Interviewer: An asparagine sits on a helix of our target, among a mix of nonpolar and charged neighbours. The protein is inositol-1-monophosphatase from Thalassospira, and the binder is a nanobody.

The target sequence is: MGDDIKLDLDARFEHARDVIRHAGERAMEYFDGTAGDLEVEAKENPLDMVSIADKNVEAIIRDQIGDSFPEDGFLGEEMGIEKGDNDCLWVIDPIDGTACFVNQMPSWCISIGLVVKGKIELALIYQPVGDELFTAKRGEGAFVNGEPIKASDVKTVGDGPMGLGMSHRTTSDAITPFIKDLLDRKGIFMRNGSGALSMAYAAAGRLIGYYEPHINPWDCMAGILLMQEAGGWANDYLGVPNALEDGAPILTAGPNVAEELRCMTGVSK

The starting nanobody is: QVQLQESGGGLVQAGGSLRLSCAASGSISSFIAMTWYRQAPGKQREWVATMYKKRDSDYASSVEGRFTLSRDNAKNTVYLQMNSLKPEDTAVYYCNLDDGSSRYWGQGTQVTVSS

Co-folded model of the target and the binder:
């Protein structure tokens, strides 16, 4: 049972690694391409942007994974849920950082996580502009381009930059107390426009952690596993009722600042 | 190498209909997306509609409800049914095939809608 499940997960990981690189190549064609290949729409919120690149990249990921694993399900930002016939759920953000993407700024990525029976088993985050592929399999560590990574081992929030995210759902009251507390503790924050990429950087020790008061699952499934496999801490996002439908808070942290950040954010579990 | 040929354009009065065809020189059973774009004189090329292999088609807000995609896999052809045409729909219409590895463009077909 366990060995058979692991063998299936390894095949899924190897295929997803090929798929995310192919999807990244196509995303780069849109990023570098003619202006006529994109239609940017402001849906009901001017800060919630969608482009044809997002939709087509998600279609590539779903079709190439689904051709090899036709019983697996999908949850993605652009195309929603597609129920599978097994317990495997691929959670996809085809372009995290759409505002950066459509404005020709490099801070965007593709995020793919695999959830099986409520556990994140595989994580892939690919940043095509920088050509950095962050990966993890549960129990096997975290990597960038095949080289091991670890979370920052700093002991206080003042000893490295904190990743911070917000969306149209974030109120000033939800985020400004954390910002004030961080600055009072002599910390600094960085907001690069991609939650998934920031969490990959935190898992690589480039940030001390990442906090967003409310995040969608497709932005954080991979980042959670990456941080856990890099020796850090992440909250039990999937343990929040209806997190896959409604989203939840996210905190990822290096091991020696996790307790401090949990107190500062109120994200305890 | 896939070649695409658009056809079905022409001159039509406002309120009329046209059906565009995009015929592929090879099988389209493996495509990821087939997309129609259009370009009016002096304007940038804009997205019109996309047909996906396994999912519902998607349409630009300016054409939704008026334009409909369909396909005939035996003929390797995608169709764009354009109803209730307006002068603003006047453009050269291009089809694009994305097979997951490469993207291919047709040469375009002119649609002119007179008032």
């Amino acid at each position: 049972m366990g060995d058979d499940i692991k063998l299936d997960l390894d095949a899924r990981f190897e295929h997803a690694r090929d798929v995310i690189r192919h999807a990244g190549e196509r995303a780069m064609e849109y990023f570098d391409g003619t202006a006529g290949d994109l239609e940017v729409e402001a849906k009901e919120n001017p800060l919630d942007m969608v482009s044809i690149a997002d939709k087509n990249v998600e279609a590539i990921i779903r079709d190439q994974i689904g051709d090899s694993f036709p019983e697996d399900g999908f949850l993605g930002e652009e195309m929603g849920i597609e129920k599978g016939d097994n317990d495997c759920l691929w959670v996809i953000d085809p372009i995290d950082g759409t505002a950066c993407f459509v404005n020709q700024m490099p801070s965007w990525c593709i995020s793919i996580g695999l959830v099986v029976k409520g556990k994140i088993e595989l994580a892939l985050i690919y940043q095509p502009v920088g050509d950095e592929l962050f990966t993890a399999k549960r129990g096997e560590g975290a990597f960038v381009n095949g080289e091991p990574i670890k979370a920052s081992d700093v002991k206080t929030v003042g000893d490295g930059p904190m990743g911070l995210g917000m969306s149209h759902r974030t109120t000033s009251d939800a985020i400004t107390p954390f910002i004030k507390d961080l600055l009072d503790r002599k910390g600094i924050f960085m907001r690069n426009g991609s939650g998934a990429l920031s969490m990959a950087y935190a898992a690589a020790g480039r940030l001390i952690g990442y906090y967003e008061p409310h995040i969608n699952p497709w932005d954080c499934m991979a980042g959670i596993l990456l941080m856990q496999e890099a020796g850090g801490w992440a909250n039990d996002y999937l343990g929040v009722p209806n997190a896959l439908e409604d989203g939840a808070p996210i905190l990822t942290a290096g091991p020696n600042v996790a307790e401090e950040l949990r107190c500062m954010t109120g994200v305890s579990k | 190498q896939v070649q695409l040929q658009e056809s079905g354009g022409g001159l039509v009065q406002a309120g009329g209909s046209l059906r565009l065809s995009c015929a592929a020189s090879g099988s389209i059973s493996s495509f990821i997306a087939m997309t129609w774009y259009r370009q009016a004189p002096g304007k940038q090329r804009e997205w019109v509609a996309t047909m996906y292999k396994k999912r519902d088609s998607d349409y630009a807000s300016s054409v939704e409800g008026r334009f409909t995609l369909s396909r005939d896999n035996a003929k390797n052809t995608v169709y764009l049914q354009m109803n209730s045409l307006k002068p603003e729909d006047t453009a050269v219409y291009y089809c694009n095939l994305d097979d997951g590895s490469s993207r291919y463009w047709g040469q375009g077909t002119q649609v002119t809608v007179s008032s």

How should I read the results?

Designer: However believable, every structure and binding effect here is predicted, not measured. Numbering runs sequentially along each chain, with no antibody scheme. Each mutant is made from the working design, the best so far, and compared with it.

Interviewer: What does T50S, in the binder's CDR2, do?

Designer: The starting nanobody has no reliable placement on the target, so T50 has no assignable contacts. The mutation is predicted to be tolerated, without gain. Removing a methyl group leaves the placement unsettled, and T50 stays.

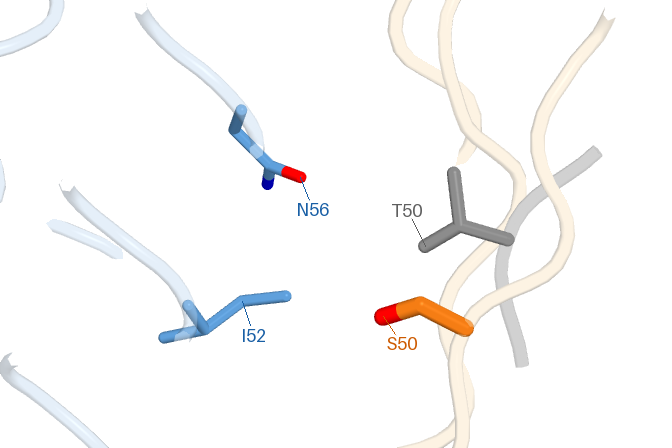
T50S is shown with the old side chain in gray, the new in orange, and target I52 and N56 in blue. Here and below, any dashes link polar atoms that lie close in one sampled model; some don't hold up in repeat predictions, and the text doesn't count them.

Interviewer: And G100D, in CDR3?

Designer: The glycine's partners are likewise unknown. This mutant is inferior by the score and still lacks a dependable pose. Lost flexibility or added charge could be responsible, but no contacts tell us.

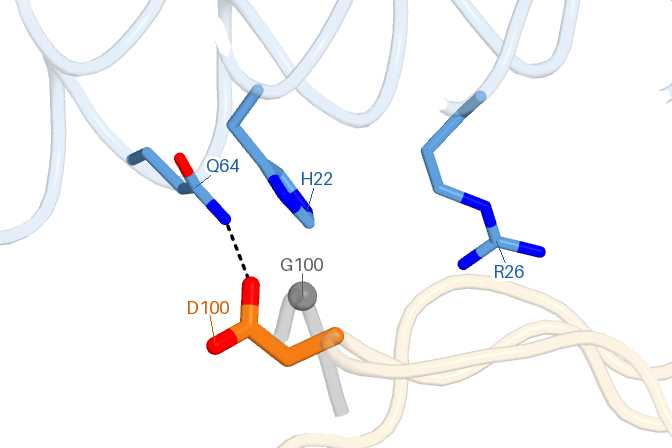
G100D is shown with target H22, R26 and Q64.

Interviewer: What about Y52F, which removes a hydroxyl in CDR2?

Designer: I cannot say what Y52 touches here, but the change is predicted to weaken binding. The placement stays uncertain, so a useful role for the hydroxyl is only an inference.

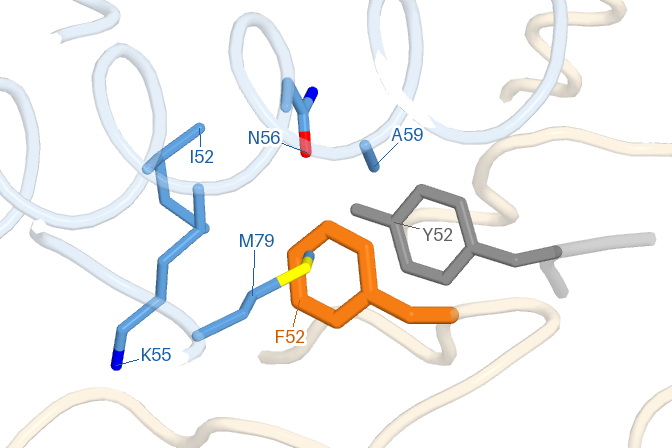
Y52F appears with target I52, K55, N56, A59 and M79.

Interviewer: D98Y trades an acid in CDR3 for an aromatic ring. What follows?

Designer: D98 has no defined partner, and replacing it is predicted to be damaging. The tyrosine finds no trustworthy contacts, leaving the cause open.

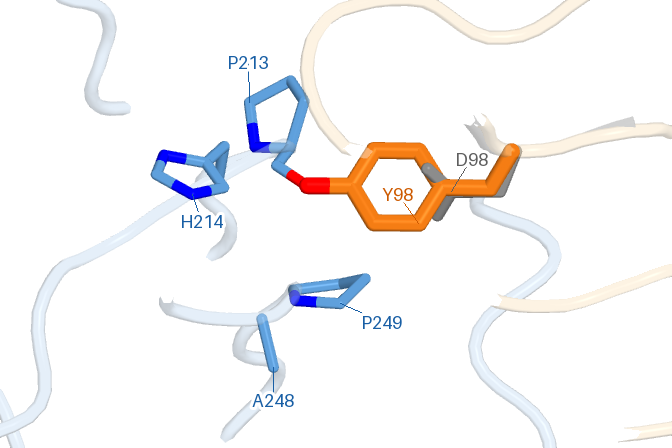
D98Y is shown with target P213, H214, A248 and P249, with the old binder overlaid on the new pose.

Interviewer: How about S102I, further along that loop?

Designer: The serine's contacts are unresolved, and the mutant is about level by the score. The added nonpolar bulk does not settle the pose, so S102 remains.

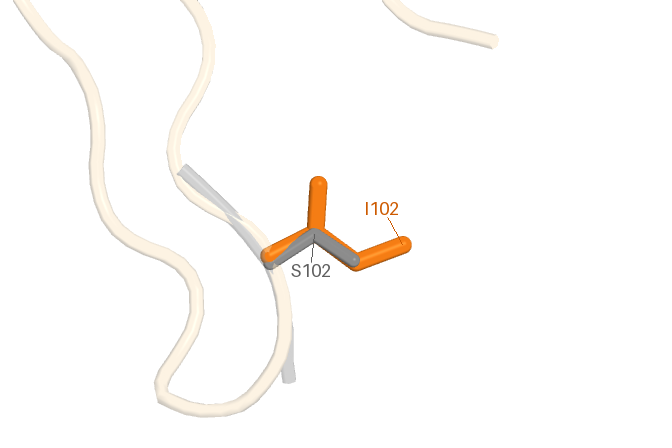
S102I is shown with the old binder overlaid on the new pose and no target residue near enough to draw.

Interviewer: What if Y52G removes that CDR2 side chain altogether?

Designer: Again starting from unknown contacts, the mutant comes out inferior by the score. It has no convincing placement either. Losing the side chain or loosening the loop might explain the cost.

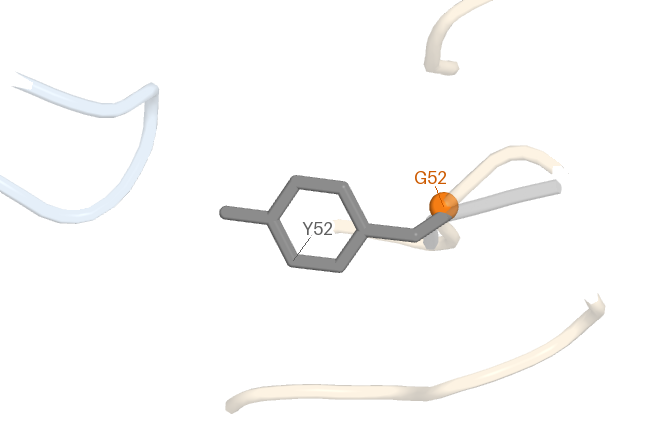
Y52G is shown with the old binder superimposed on the new pose and no target residue within drawing range.

Interviewer: And D98W, back in CDR3?

Designer: The aspartate's partners are still undefined, and tryptophan is predicted to weaken binding. No reliable pose emerges. Since both aromatic replacements lose ground, this position may prefer a small or acidic residue.

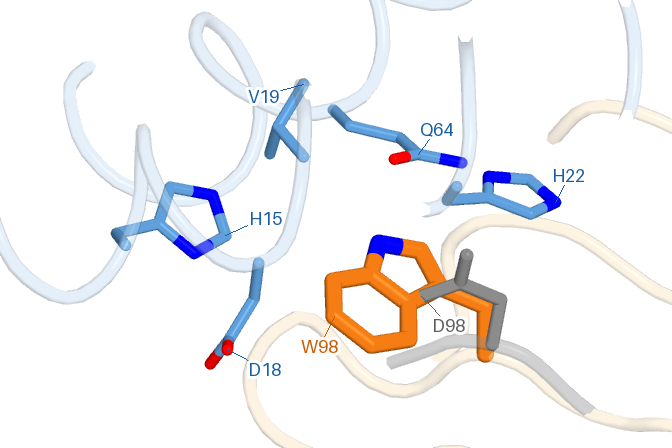
D98W appears with target H15, D18, V19, H22 and Q64, with the old binder overlaid on the new pose.

Interviewer: What does A33V do in CDR1?

Designer: The alanine has no contacts I can trust. This mutant is far superior by the score and becomes the working design. The nanobody now has a credible pose, with V33 resting against target N56. Two extra methyl groups probably fill space against the helix and help seat the binder.

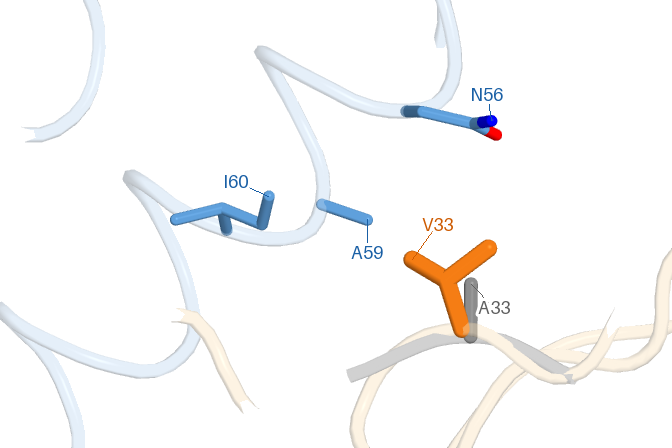
A33V is shown with target N56, A59 and I60.

Interviewer: With V33 in place, how does T50I fare?

Designer: Binder T50 only grazes target I52 and N56. Isoleucine is predicted to be tolerated, with no real advantage, so it is not carried forward. It packs against target I52, but binder Y52 loses both its hydrogen bond and its packing with target N56. The gain and losses may cancel.

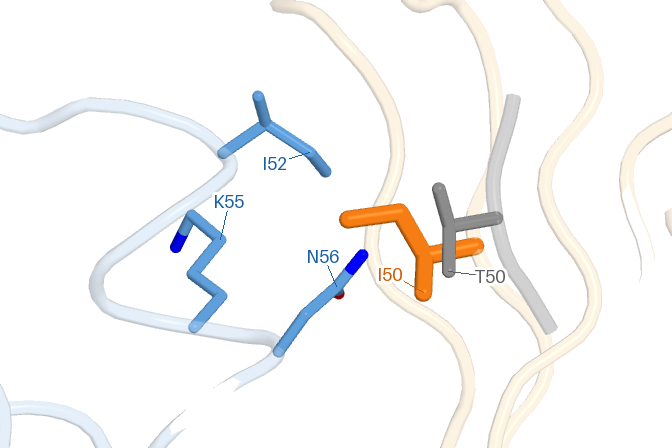
T50I appears with target I52, K55 and N56.

Interviewer: What about Y52S in the same loop?

Designer: Binder Y52 lies against target K55, N56, A59 and M79, and hydrogen-bonds to N56. With serine, the modelled interface deteriorates sharply. The nanobody no longer has a reliable placement. Serine keeps a hydroxyl, but presumably lacks the reach and broad surface that the ring supplies.

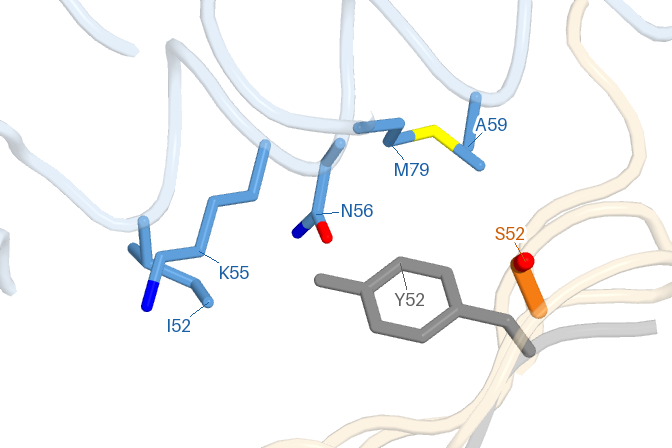
Y52S is shown with target I52, K55, N56, A59 and M79.

Interviewer: And V33H, in CDR1?

Designer: V33 packs against target N56, and histidine is predicted to be severely damaging. H33 still touches N56, so the contacts alone do not explain it. A rigid, polar ring may fit this spot poorly compared with an aliphatic side chain.

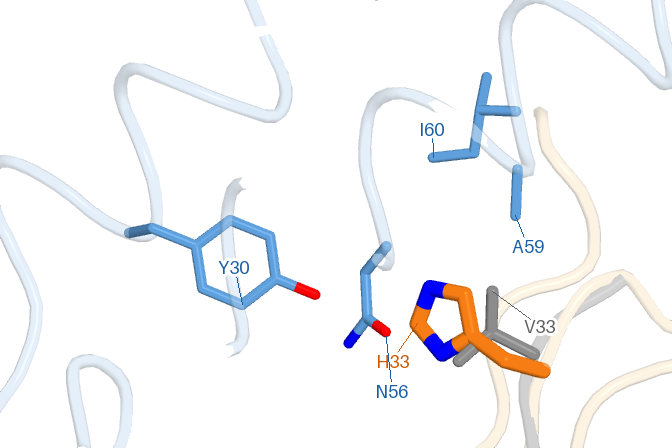
V33H appears with target Y30, N56, A59 and I60.

Interviewer: How does Y52F behave in this working design?

Designer: The tyrosine starts with its hydrogen bond to target N56 and its packing on K55, N56, A59 and M79. Phenylalanine is inferior by the score. Its ring keeps the other partners but loses both interactions with N56. Together with the larger loss for serine, that suggests the ring seats the loop while the hydroxyl adds a specific polar contact.

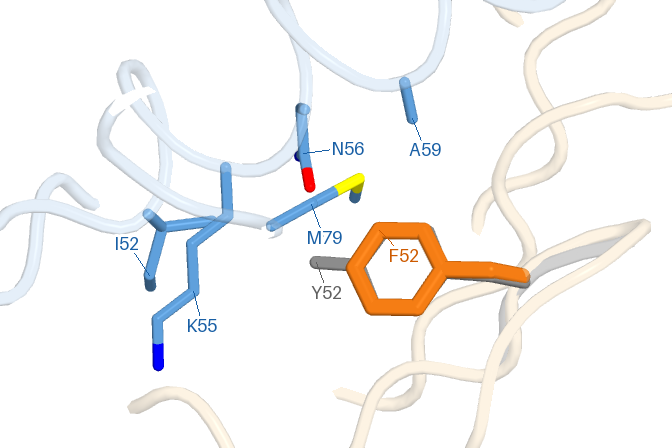
Y52F is shown with target I52, K55, N56, A59 and M79.

Interviewer: Next door in CDR2, what does K53R do?

Designer: K53 forms a salt bridge with target D63. Arginine is predicted to strengthen binding, and it joins V33 in the working design. R53 pairs with target D67 instead, while binder K54 gains packing against D63. Arginine's longer reach and broad charged tip probably suit this acidic stretch of helix.

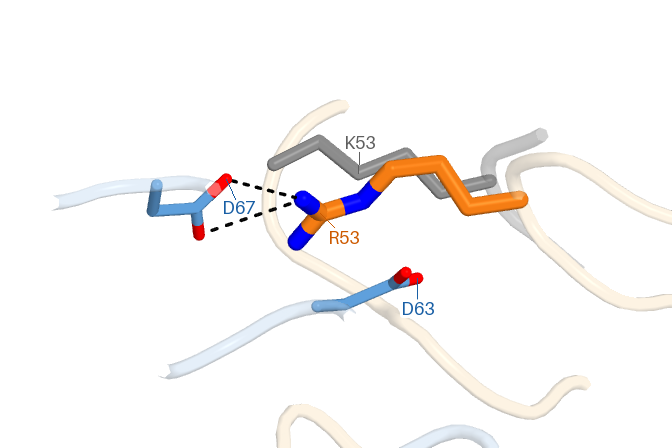
K53R appears with target D63 and D67.

Interviewer: And R53H at that position?

Designer: R53 holds the salt bridge to target D67. The modelled interface deteriorates greatly with histidine, so arginine stays. H53 merely brushes target D63. Binder K54 picks up a salt bridge to D67, and the backbone of binder G100 hydrogen-bonds to target R26, but these evidently do not compensate. Histidine, shorter and mostly uncharged, seems a poor substitute for a long cation.

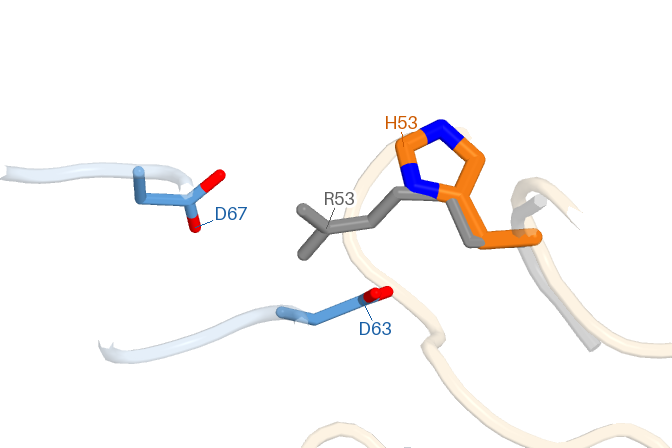
R53H is shown with target D63 and D67.

Interviewer: What happens with V33L in CDR1?

Designer: Valine's one packing partner is target N56. Leucine is predicted to be advantageous and is carried forward. L33 keeps N56 and also reaches target I60. Meanwhile binder R53 gains packing on target D63 as binder K54 loses it, and binder Y52 loses contact with target K55. The likely benefit is a longer nonpolar side chain meeting I60, which also suggests that histidine's problem is shape or polarity more than size.

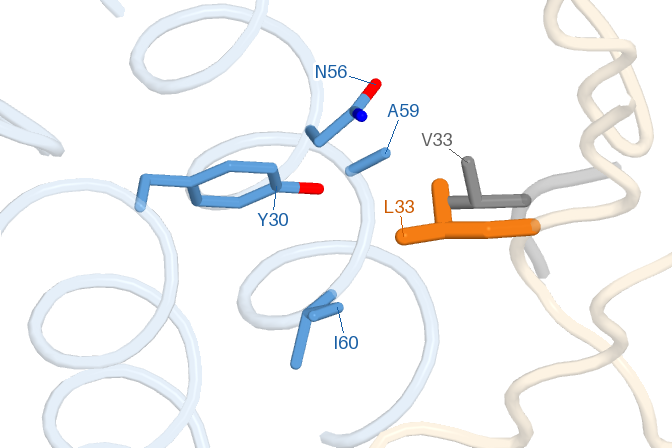
V33L appears with target Y30, N56, A59 and I60.

Interviewer: Which design is best overall?

Designer: The one carrying A33L, reached through valine, and K53R. It is far superior to the start by the score, and its interface is predicted with confidence.

Its sequence is: QVQLQESGGGLVQAGGSLRLSCAASGSISSFILMTWYRQAPGKQREWVATMYRKRDSDYASSVEGRFTLSRDNAKNTVYLQMNSLKPEDTAVYYCNLDDGSSRYWGQGTQVTVSS

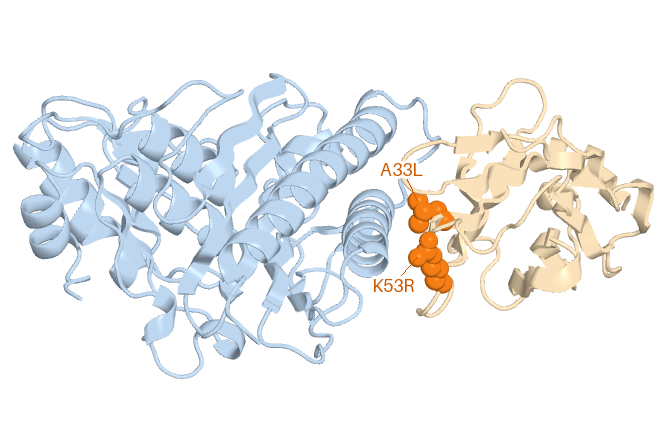
The whole final complex shows the target in pale blue and the binder in pale orange, with the A33L and K53R side chains as orange spheres.

Interviewer: So what does this target want from a binder?

Designer: The predictions favor close packing around target N56, A59 and I60, bordered by complementary charges. Binder position 33 does best with an aliphatic side chain, leucine ahead of valine and both well ahead of alanine. Position 52 favors tyrosine, for both ring and hydroxyl. Position 53 favors a long positive side chain, preferably arginine, facing target D63 and D67.

Other modelled contacts support that core, though most are untested by mutation. Binder I32 rests on target A59, I60 and D63. Binder K54, R55, D58, D98 and R103 form salt bridges with target E82, D63, K55, R26 and E29, respectively, although R55 and R103 also sit near target arginines. Binder D99 and S101 hydrogen-bond to target Q64, and framework Y37, R45, W47 and S61 meet the target loop spanning T34 to E39.

The predictions argue against histidine at binder position 33 or 53, and against trimming Y52. Aromatics at 98 and aspartate at 100 are also disfavored, though that evidence comes from designs with uncertain poses.